A binder for this site on a bacterial alpha/beta hydrolase must cope with mixed chemistry. Loops present leucines and glycines, with greasy surface to cover and backbone groups open to hydrogen bonds, while a neighbouring helix carries acidic side chains. The problem is to bury the nonpolar parts without leaving polar groups unpartnered.

The target's sequence: MQQSTVILVPGLGDSGPQHWQTLWQQHHPSFERVKQEDWDTPNCDDWVEVLQDAVQQYKPNQVVLVAHSLACIAVTFWAQKYKTSIKGALLVAPADTEAASFPKGVTGFAPIPMEKLPFKSVLVSSSNDSYISAKRAQQLARAWGSQYVNLGLAGHINSTSGYGRWDEGLELLRSLCGTTRL

The starting design, a 71-residue minibinder: QLSAYGYYASPSFFQGLSREQFEQREKNAKAMIAKAKEKAKNGEIPQEKVEMFEAILETQKTGYEQWEAAQ

A model of the two together, with the target as the first chain:
């Protein structure tokens, strides 16, 4: 039985106590979680190196990354730099760092890499996400080679989306892990 | 009437959702639509975007009800 190591990768501002990533970690204590030094004025190179430090503790073929928002973009820069063929990635609500409305104080997350990821991935999108259009999310999925999943009206797929533990997201994760159990 | 081909109306989208969980998502989507209506009234977004959001939610509701009835 091949074991998967799930690594949660929170986005800008970290993930608060009602965020599905935090609730997943509470329910699945074996999930790892990246801890960034600066959640509020992030630099991409810094975020990429912390992600690499977390991933390299495990065999690549065991690692599944679960990223939200800005962290999705960090994963693509990490993949561009290190080219590690991990087991897979769940990329939830990627933020469009190239949008004119994107917050200031975030450095090095553009231009977004538009190349195929060296691993399986699922991009989960929302039609009313204020950080990315559905059209742009589909464009990213095509470029990255991700399976595209749109949840309809899920906002930014964060704590204010009201998803709680987000059980259907866990089913997507189970599929990436190749198991019915986490 | 909206297309039945939306990802958010497919059986794989609904697998693993209880009725209660879907109703909570519907409630949250309605609150988001209410906010979008206020923005459209203020000219911050086009009214057509509100109509699109309403159509997406209705497609999702119809899809869930059909999927649930087929179980």
């Amino acid at each position: 039985m091949q074991q998967s190591t799930v690594i949660l990768v929170p986005g800008l501002g970290d993930s608060g106590p009602q965020h599905w990533q935090t609730l997943w970690q509470q329910h699945h204590p074996s999930f790892e979680r990246v801890k960034q030094e600066d959640w509020d004025t992030p630099n991409c190179d810094d975020w990429v190196e912390v992600l690499q430090d977390a991933v390299q503790q495990y065999k690549p073929n065991q690692v599944v990354l679960v990223a939200h928002s800005l962290a999705c973009i960090a994963v693509t820069f990490w993949a561009q730099k290190y080219k590690t063929s991990i087991k897979g990635a769940l990329l939830v609500a990627p933020a469009d760092t190239e949008a004119a409305s994107f917050p200031k104080g975030v450095t090095g997350f553009a231009p977004i890499p538009m190349e195929k990821l060296p691993f399986k991935s699922v991009l989960v999108s929302s039609s009313n996400d204020s950080y990315i259009s559905a059209k742009r999310a589909q464009q990213l999925a095509r470029a990255w080679g991700s399976q595209y999943v749109n949840l309809g009206l899920a906002g930014h797929i964060n704590s204010t989306s009201g998803y709680g533990r987000w059980d259907e997201g866990l089913e997507l994760l189970r599929s990436l892990c190749g198991t019915t159990r986490l | 009437q909206l297309s039945a081909y939306g990802y958010y109306a497919s059986p794989s989208f609904f697998q693993g959702l209880s009725r209660e969980q879907f109703e909570q998502r519907e409630k949250n989507a309605k609150a988001m639509i209410a906010k979008a209506k206020e923005k459209a009234k203020n000219g911050e977004i086009p009214q057509e975007k509100v109509e699109m959001f309403e159509a997406i939610l209705e497609t999702q509701k119809t899809g869930y009800e059909q999927w649930e009835a087929a179980q």

All structures and outcomes here are computed, reflecting a model's appraisal of the interface and no measurement. Each step makes one or two swaps in the parent, the best design so far. Swaps are always in the binder, and every residue numbered above 71 belongs to the target.

## Step 1: I56Y

Binder I56, in helix 2, rests against the target's G152 and L153. What does I56Y do there? The variant ranks worse, and the model cannot place it with confidence. Tyrosine is longer and ends in a hydroxyl, so it may not fit where a compact, branched hydrocarbon meets the loop.

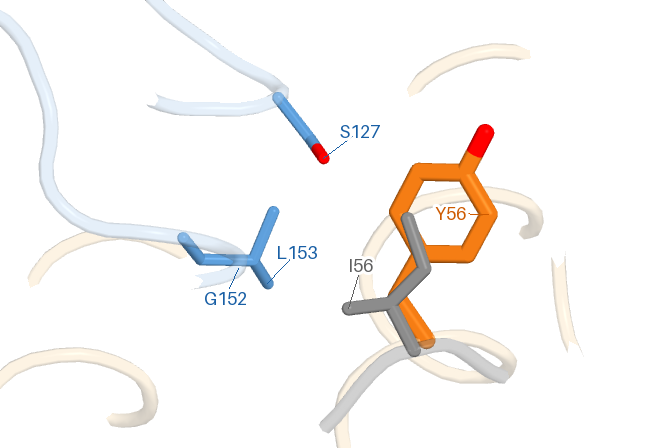
I56Y near target S127, G152 and L153, with the old side chain gray, the new one orange and target residues blue. Throughout, dashed lines are the polar contacts of just the one model drawn; the discussion ignores those that don't recur across predictions.

## Step 2: L17D and F53H

Loop residue L17 lies against the target's E168, and F53 in helix 2 covers N128 and L153. How do L17D and F53H fare together? Predicted binding is weaker, with no reliable pose. Aspartate could repel E168, and histidine offers L153 a smaller, more polar ring; either might be responsible.

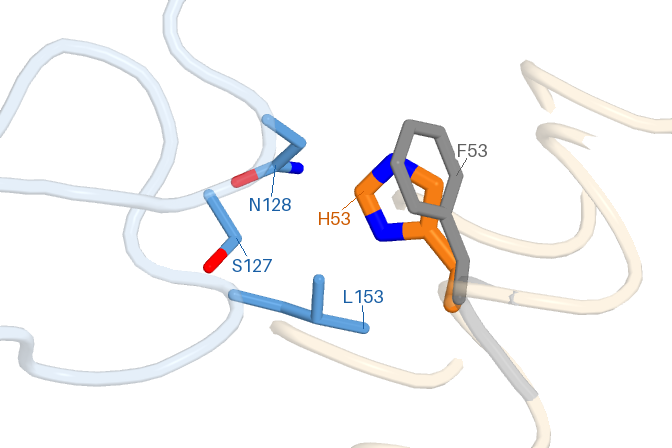
F53H overlaid on the parent's pose, near target S127, N128 and L153.

## Step 3: R25E and M32A

In helix 1, R25 leans on the target's Y163 and forms a salt bridge with E168, while M32 covers A154 and G155. What follows from R25E with M32A? The pair is predicted to diminish binding, and the placement becomes uncertain. Reversing the charge would turn attraction into repulsion, and alanine probably falls short of the loop, but the effects cannot be separated.

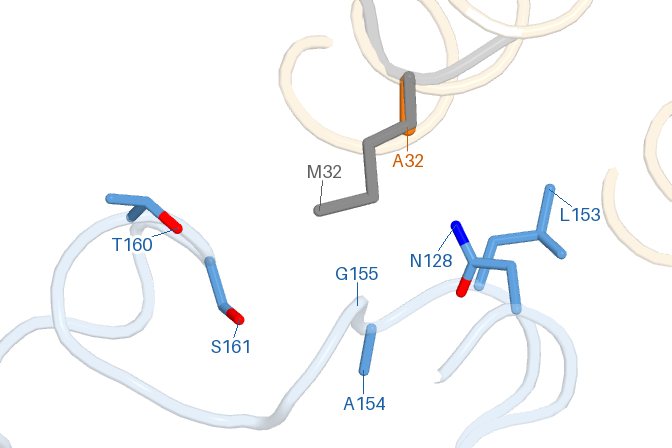
M32A overlaid on the parent's pose, near target L153, A154 and G155.

## Step 4: Y8N and F53P

Loop residue Y8 touches the target's G152, and F53 sits on N128 and L153. What happens when Y8N and F53P replace both rings? This design ranks worse and has no dependable pose. Both swaps give up flat packing surface, and proline, lacking a backbone NH, may also disturb helix 2.

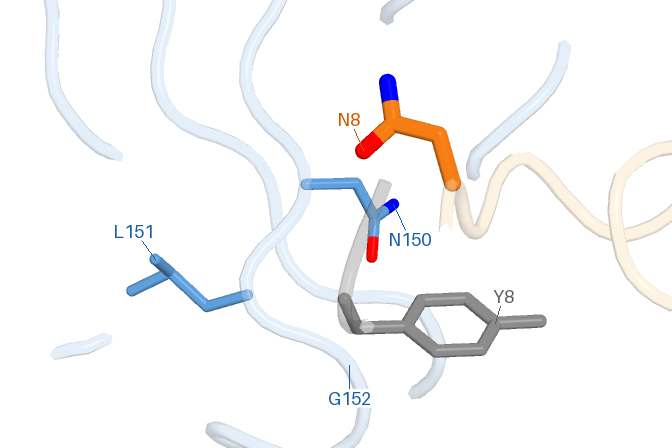
Y8N overlaid on the parent's pose, near target N150, L151 and G152.

## Step 5: Y7H

Y7, in the binder's opening loop, lies against the target's N150. Does Y7H change the picture? The ranking stays about level, so the parent is kept. Histidine makes no lasting contact with the target, which suggests that the tyrosine's packing contributes little in this parent.

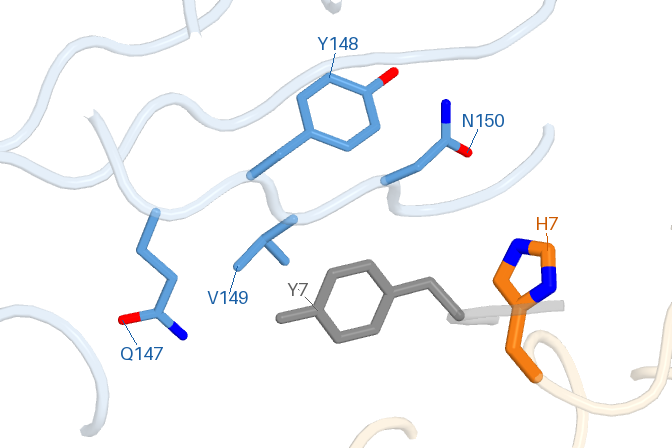
Y7H beside target Q147, Y148, V149 and N150.

## Step 6: R25F and F53Y

R25 meets the target's Y163 and E168, and F53 meets N128 and L153. How does the site take R25F with F53Y? Predicted binding weakens, and no convincing pose emerges. Phenylalanine could pack against Y163 but cannot form the salt bridge, while the added hydroxyl at 53 may lack room or a partner. Neither swap is tested alone.

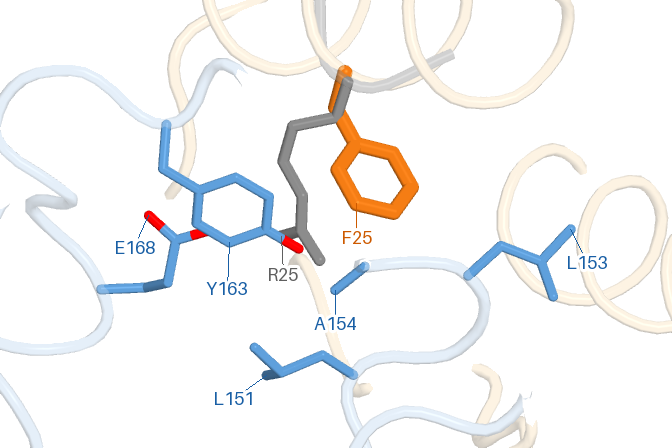
R25F overlaid on the parent's pose, near target L153, Y163 and E168.

## Step 7: F13R

Loop residue F13 rests on the target's L151. What comes of the charged side chain in F13R? Predicted binding is essentially unchanged, and the parent stays. Arginine hydrogen bonds to the backbone of N150, which may roughly make up for the lost packing on the leucine.

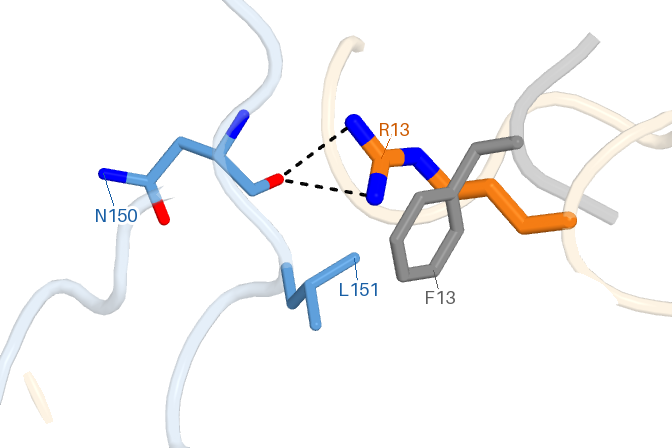
F13R beside target N150 and L151.

## Step 8: Q21H

Q21, in helix 1, hydrogen bonds to the target's D167. What is the effect of Q21H? The variant ranks about the same and is not adopted. Histidine only grazes D167, so the original hydrogen bond appears to add little.

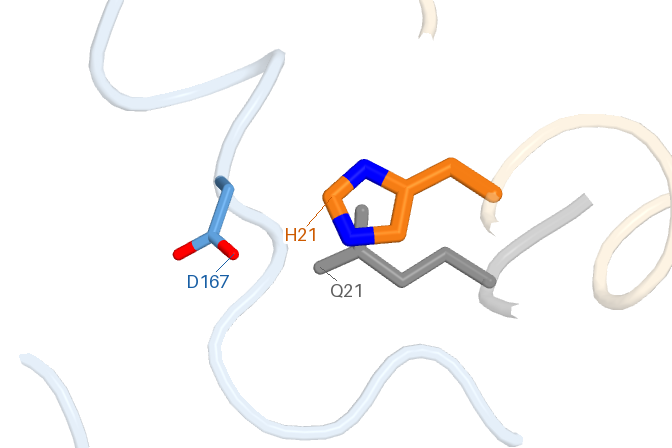
Q21H beside target D167.

## Step 9: Q21H and F53L

The parent still has Q21 bonded to the target's D167 and F53 against N128 and L153. What if Q21H comes with F53L? The combination ranks worse and cannot be positioned reliably. Since Q21H alone is about neutral, F53L is the likely cause. Leucine is also nonpolar, so the size and flat shape of phenylalanine seem to matter.

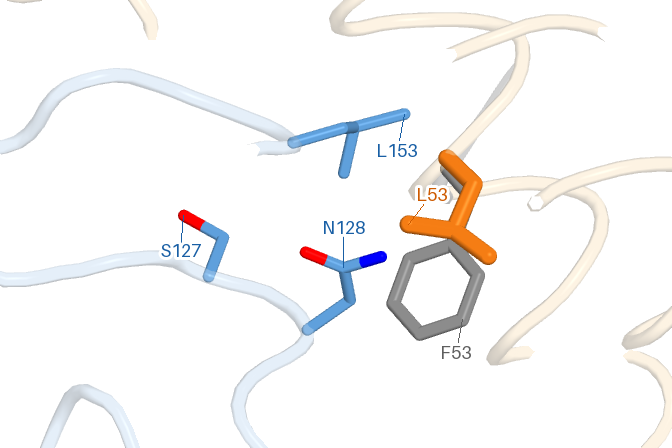
F53L overlaid on the parent's pose, near target S127, N128 and L153.

## Step 10: F13M and L57Q

F13 lies on the target's L151, and L57 in helix 2 just brushes L153. Where do F13M and L57Q lead? Predicted binding is far stronger, and this design becomes the parent.

M13 keeps the packing on L151, and Q57 still only brushes L153. Elsewhere, binder Y7 takes over from Y8 against G152, Q15 reaches E171, and M32 gains contact with L153. Flexible methionine may let the binder's loop settle more closely, although neither swap is isolated.

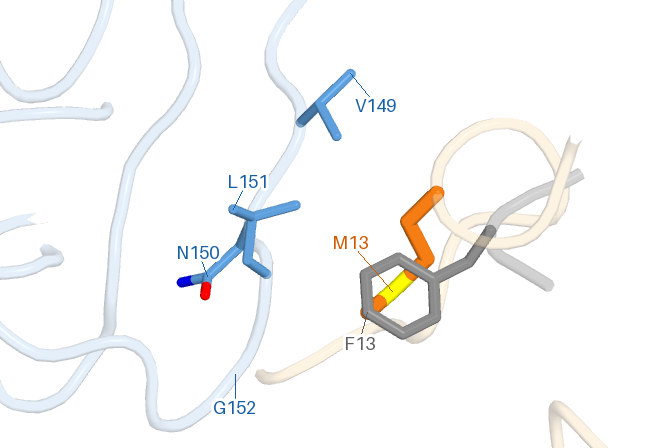
F13M beside target V149, N150, L151 and G152.

## Step 11: S12E

Loop residue S12 makes only glancing contact with the target's Q147, V149 and L172. How does the longer, acidic S12E compare? It ranks better and is carried forward. Glutamate touches the same residues just as lightly in this model, so the contacts do not explain the gain.

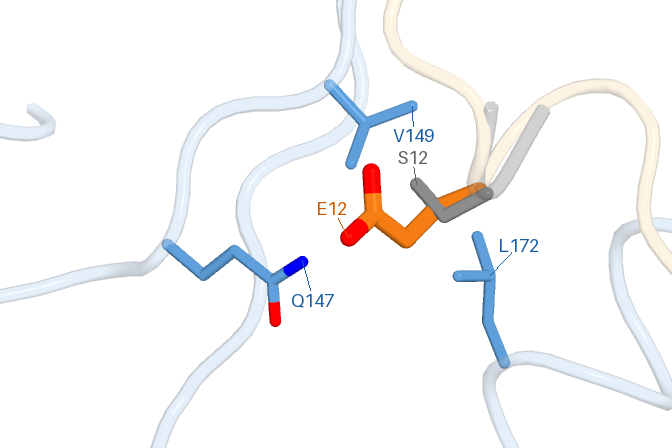
S12E beside target Q147, V149 and L172.

## Step 12: S10T and L17F

S10 skims the target's strand at Y148 and V149, and L17 lies against E168. What happens when S10T and L17F add bulk at both loop positions? The design ranks far worse, and its pose is unresolved. A branched side chain at 10 or a rigid ring at 17 could crowd the loop, but which matters is unknown.

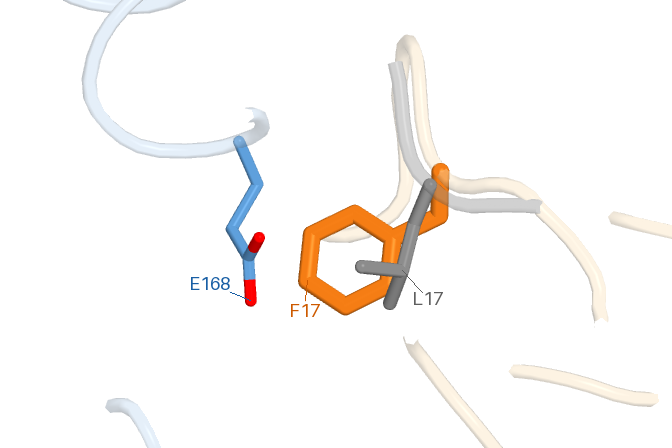
L17F overlaid on the parent's pose, near target E168.

## Step 13: Y7T and E12H

Y7 now packs against the target's N150 and G152 and hydrogen bonds to the N150 backbone, while E12 lightly touches Q147, V149 and L172. What do Y7T and E12H bring? Together they are predicted to diminish binding sharply.

T7 scarcely reaches N150, and H12 rests on L172. Binder Y8 picks up N150 and M32 picks up G155, evidently without compensating. Losing the tyrosine may cost more now that it is better engaged, though removing the glutamate could also be responsible.

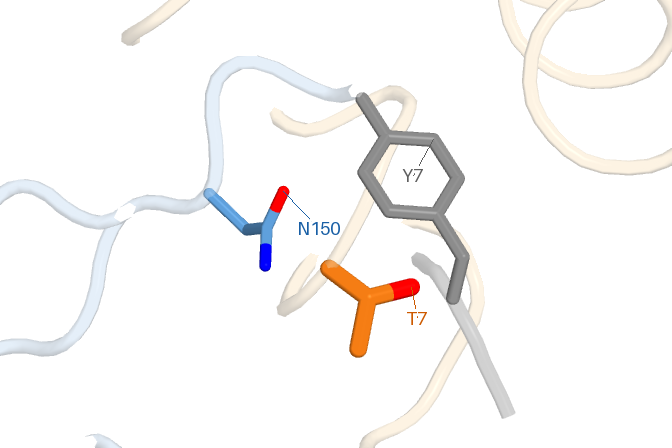
Y7T near target N150, with the parent overlaid on the new pose.

## Step 14: S10K

S10 sits at the edge of contact with the target's Y148 and V149. How does S10K fare on its own? Predicted binding is weaker. Lysine only grazes Y148, and although M32 gains G155, the binder loses Y7's hydrogen bond to N150, M13's packing on L151 and M32's on L153. The long side chain probably shifts the loop out of place.

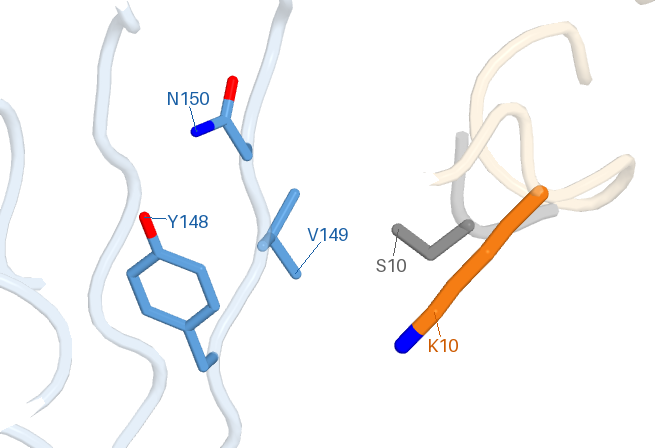
S10K beside target Y148, V149 and N150.

## Step 15: E12D and N28D

E12 lightly meets the target's Q147, V149 and L172, and N28 in helix 1 hydrogen bonds to the backbone of S161 and G162. What results from E12D with N28D? The pair ranks far worse, leaving no trustworthy pose. Aspartate shortens the reach at 12, and at 28 it cannot donate hydrogen bonds as an amide can. Either change could account for the drop.

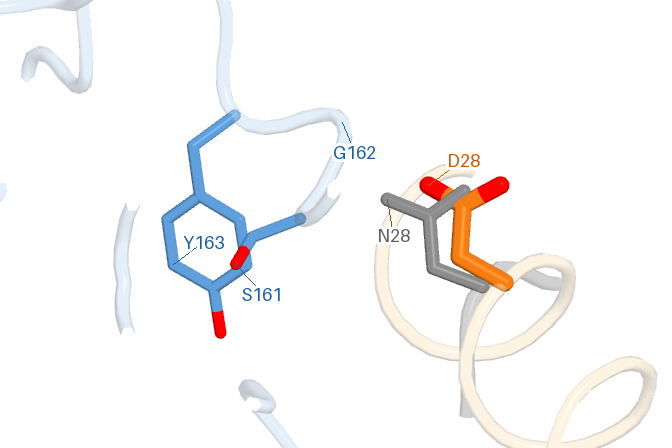
N28D overlaid on the parent's pose, near target S161, G162 and Y163.

## Step 16: Q57L and Q60V

In helix 2, Q57 has no persistent contact with the target, while Q60 hydrogen bonds to the backbone of L151. What do the nonpolar swaps Q57L and Q60V do? They are predicted to boost binding, and the variant becomes the parent.

The restored L57 brushes L153, V60 lightly touches L151 and G152, and Y7 gains a hydrogen bond to the G152 backbone. A smaller residue at 60 may leave the tyrosine room to settle, but the credit cannot be divided between the swaps.

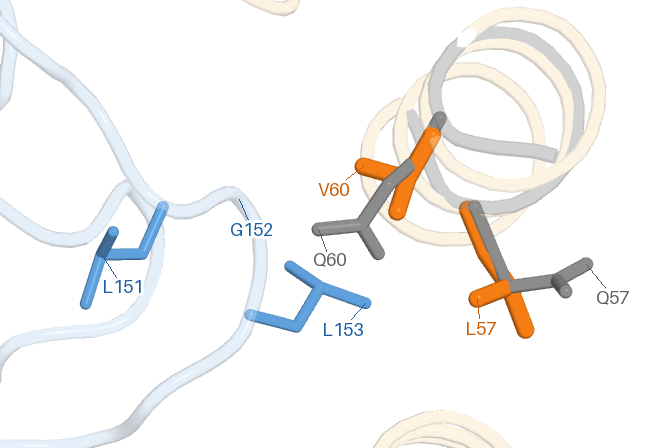
Q60V and Q57L beside target L151, G152 and L153.

## Step 17: E12F

In this parent, E12 hydrogen bonds to the target's Q147 and packs against V149 and L172. How does the aromatic ring of E12F suit those neighbours? Predicted binding is far weaker, and the model finds no secure placement. Phenylalanine cannot make the hydrogen bond and may be too broad for a spot that accepts serine or glutamate.

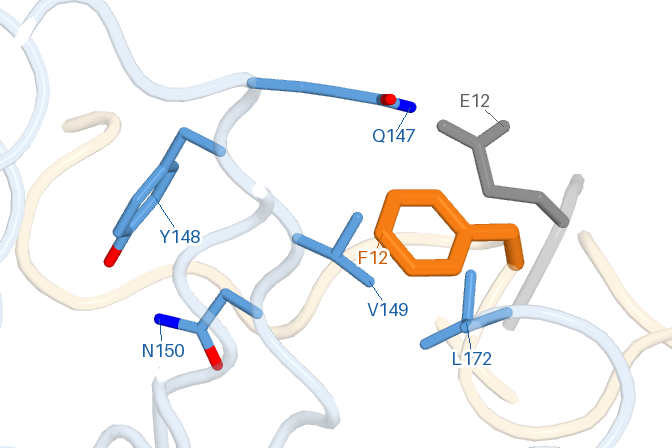
E12F overlaid on the parent's pose, near target Q147, V149 and L172.

## Step 18: N28R and M32K

N28 bonds to the target's backbone at S161 and G162, and M32 covers A154 and G155. What happens when N28R and M32K put positive charges there? The result ranks far worse, with its pose in doubt. Arginine may be too long for the asparagine's backbone bonds, and lysine would bring charge to a nonpolar patch; their separate costs are unknown.

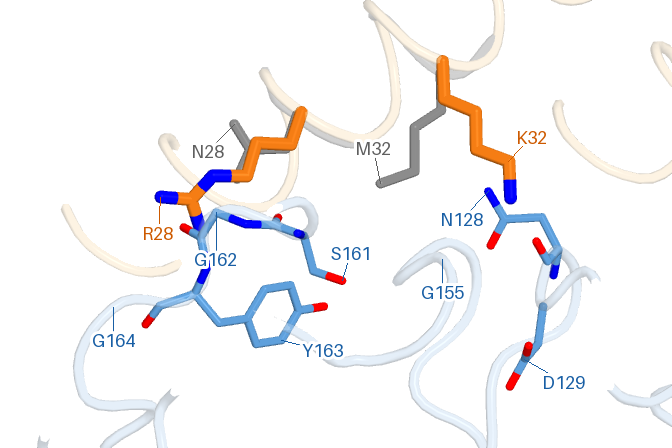
M32K and N28R overlaid on the parent's pose, near target G155, S161 and G162.

## What the target asks of a binder

The best design comes from step 16 and carries S12E, F13M and Q60V, with position 57 back to leucine. It ranks far better than the start, and its interface is predicted with confidence.

Its sequence: QLSAYGYYASPEMFQGLSREQFEQREKNAKAMIAKAKEKAKNGEIPQEKVEMFEAILETVKTGYEQWEAAQ

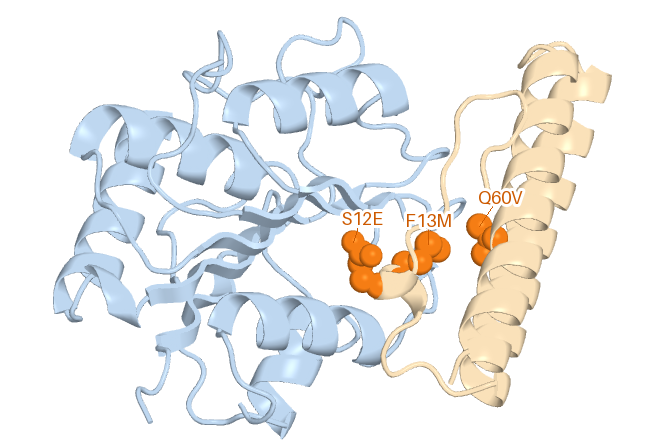
The final complex, with the target pale blue, the binder pale orange and side chains that differ from the start as orange spheres.

The predictions favor nonpolar cover for the target's loop from L151 to G155. Binder A29, I33, F53 and I56 gather around L153, M32 covers A154 and G155, and flexible M13 rests on L151. Every variant that replaces F53 ranks worse, though always with a second swap, and so does tyrosine at 56.

Around this patch, the favored design matches polar groups to partners: Y7 to the N150 and G152 backbone, E12 to Q147, N28 to the S161 and G162 backbone, and R25 to E168. Q21's bond to D167 seems dispensable, and Q60's can go when valine arrives alongside L57.

The predictions argue against lysine at 10 and phenylalanine at 12. Less certainly, because the swaps come in pairs, they discourage acids facing E168, a ring at 17, a short side chain at 7 and charge at 28 or 32.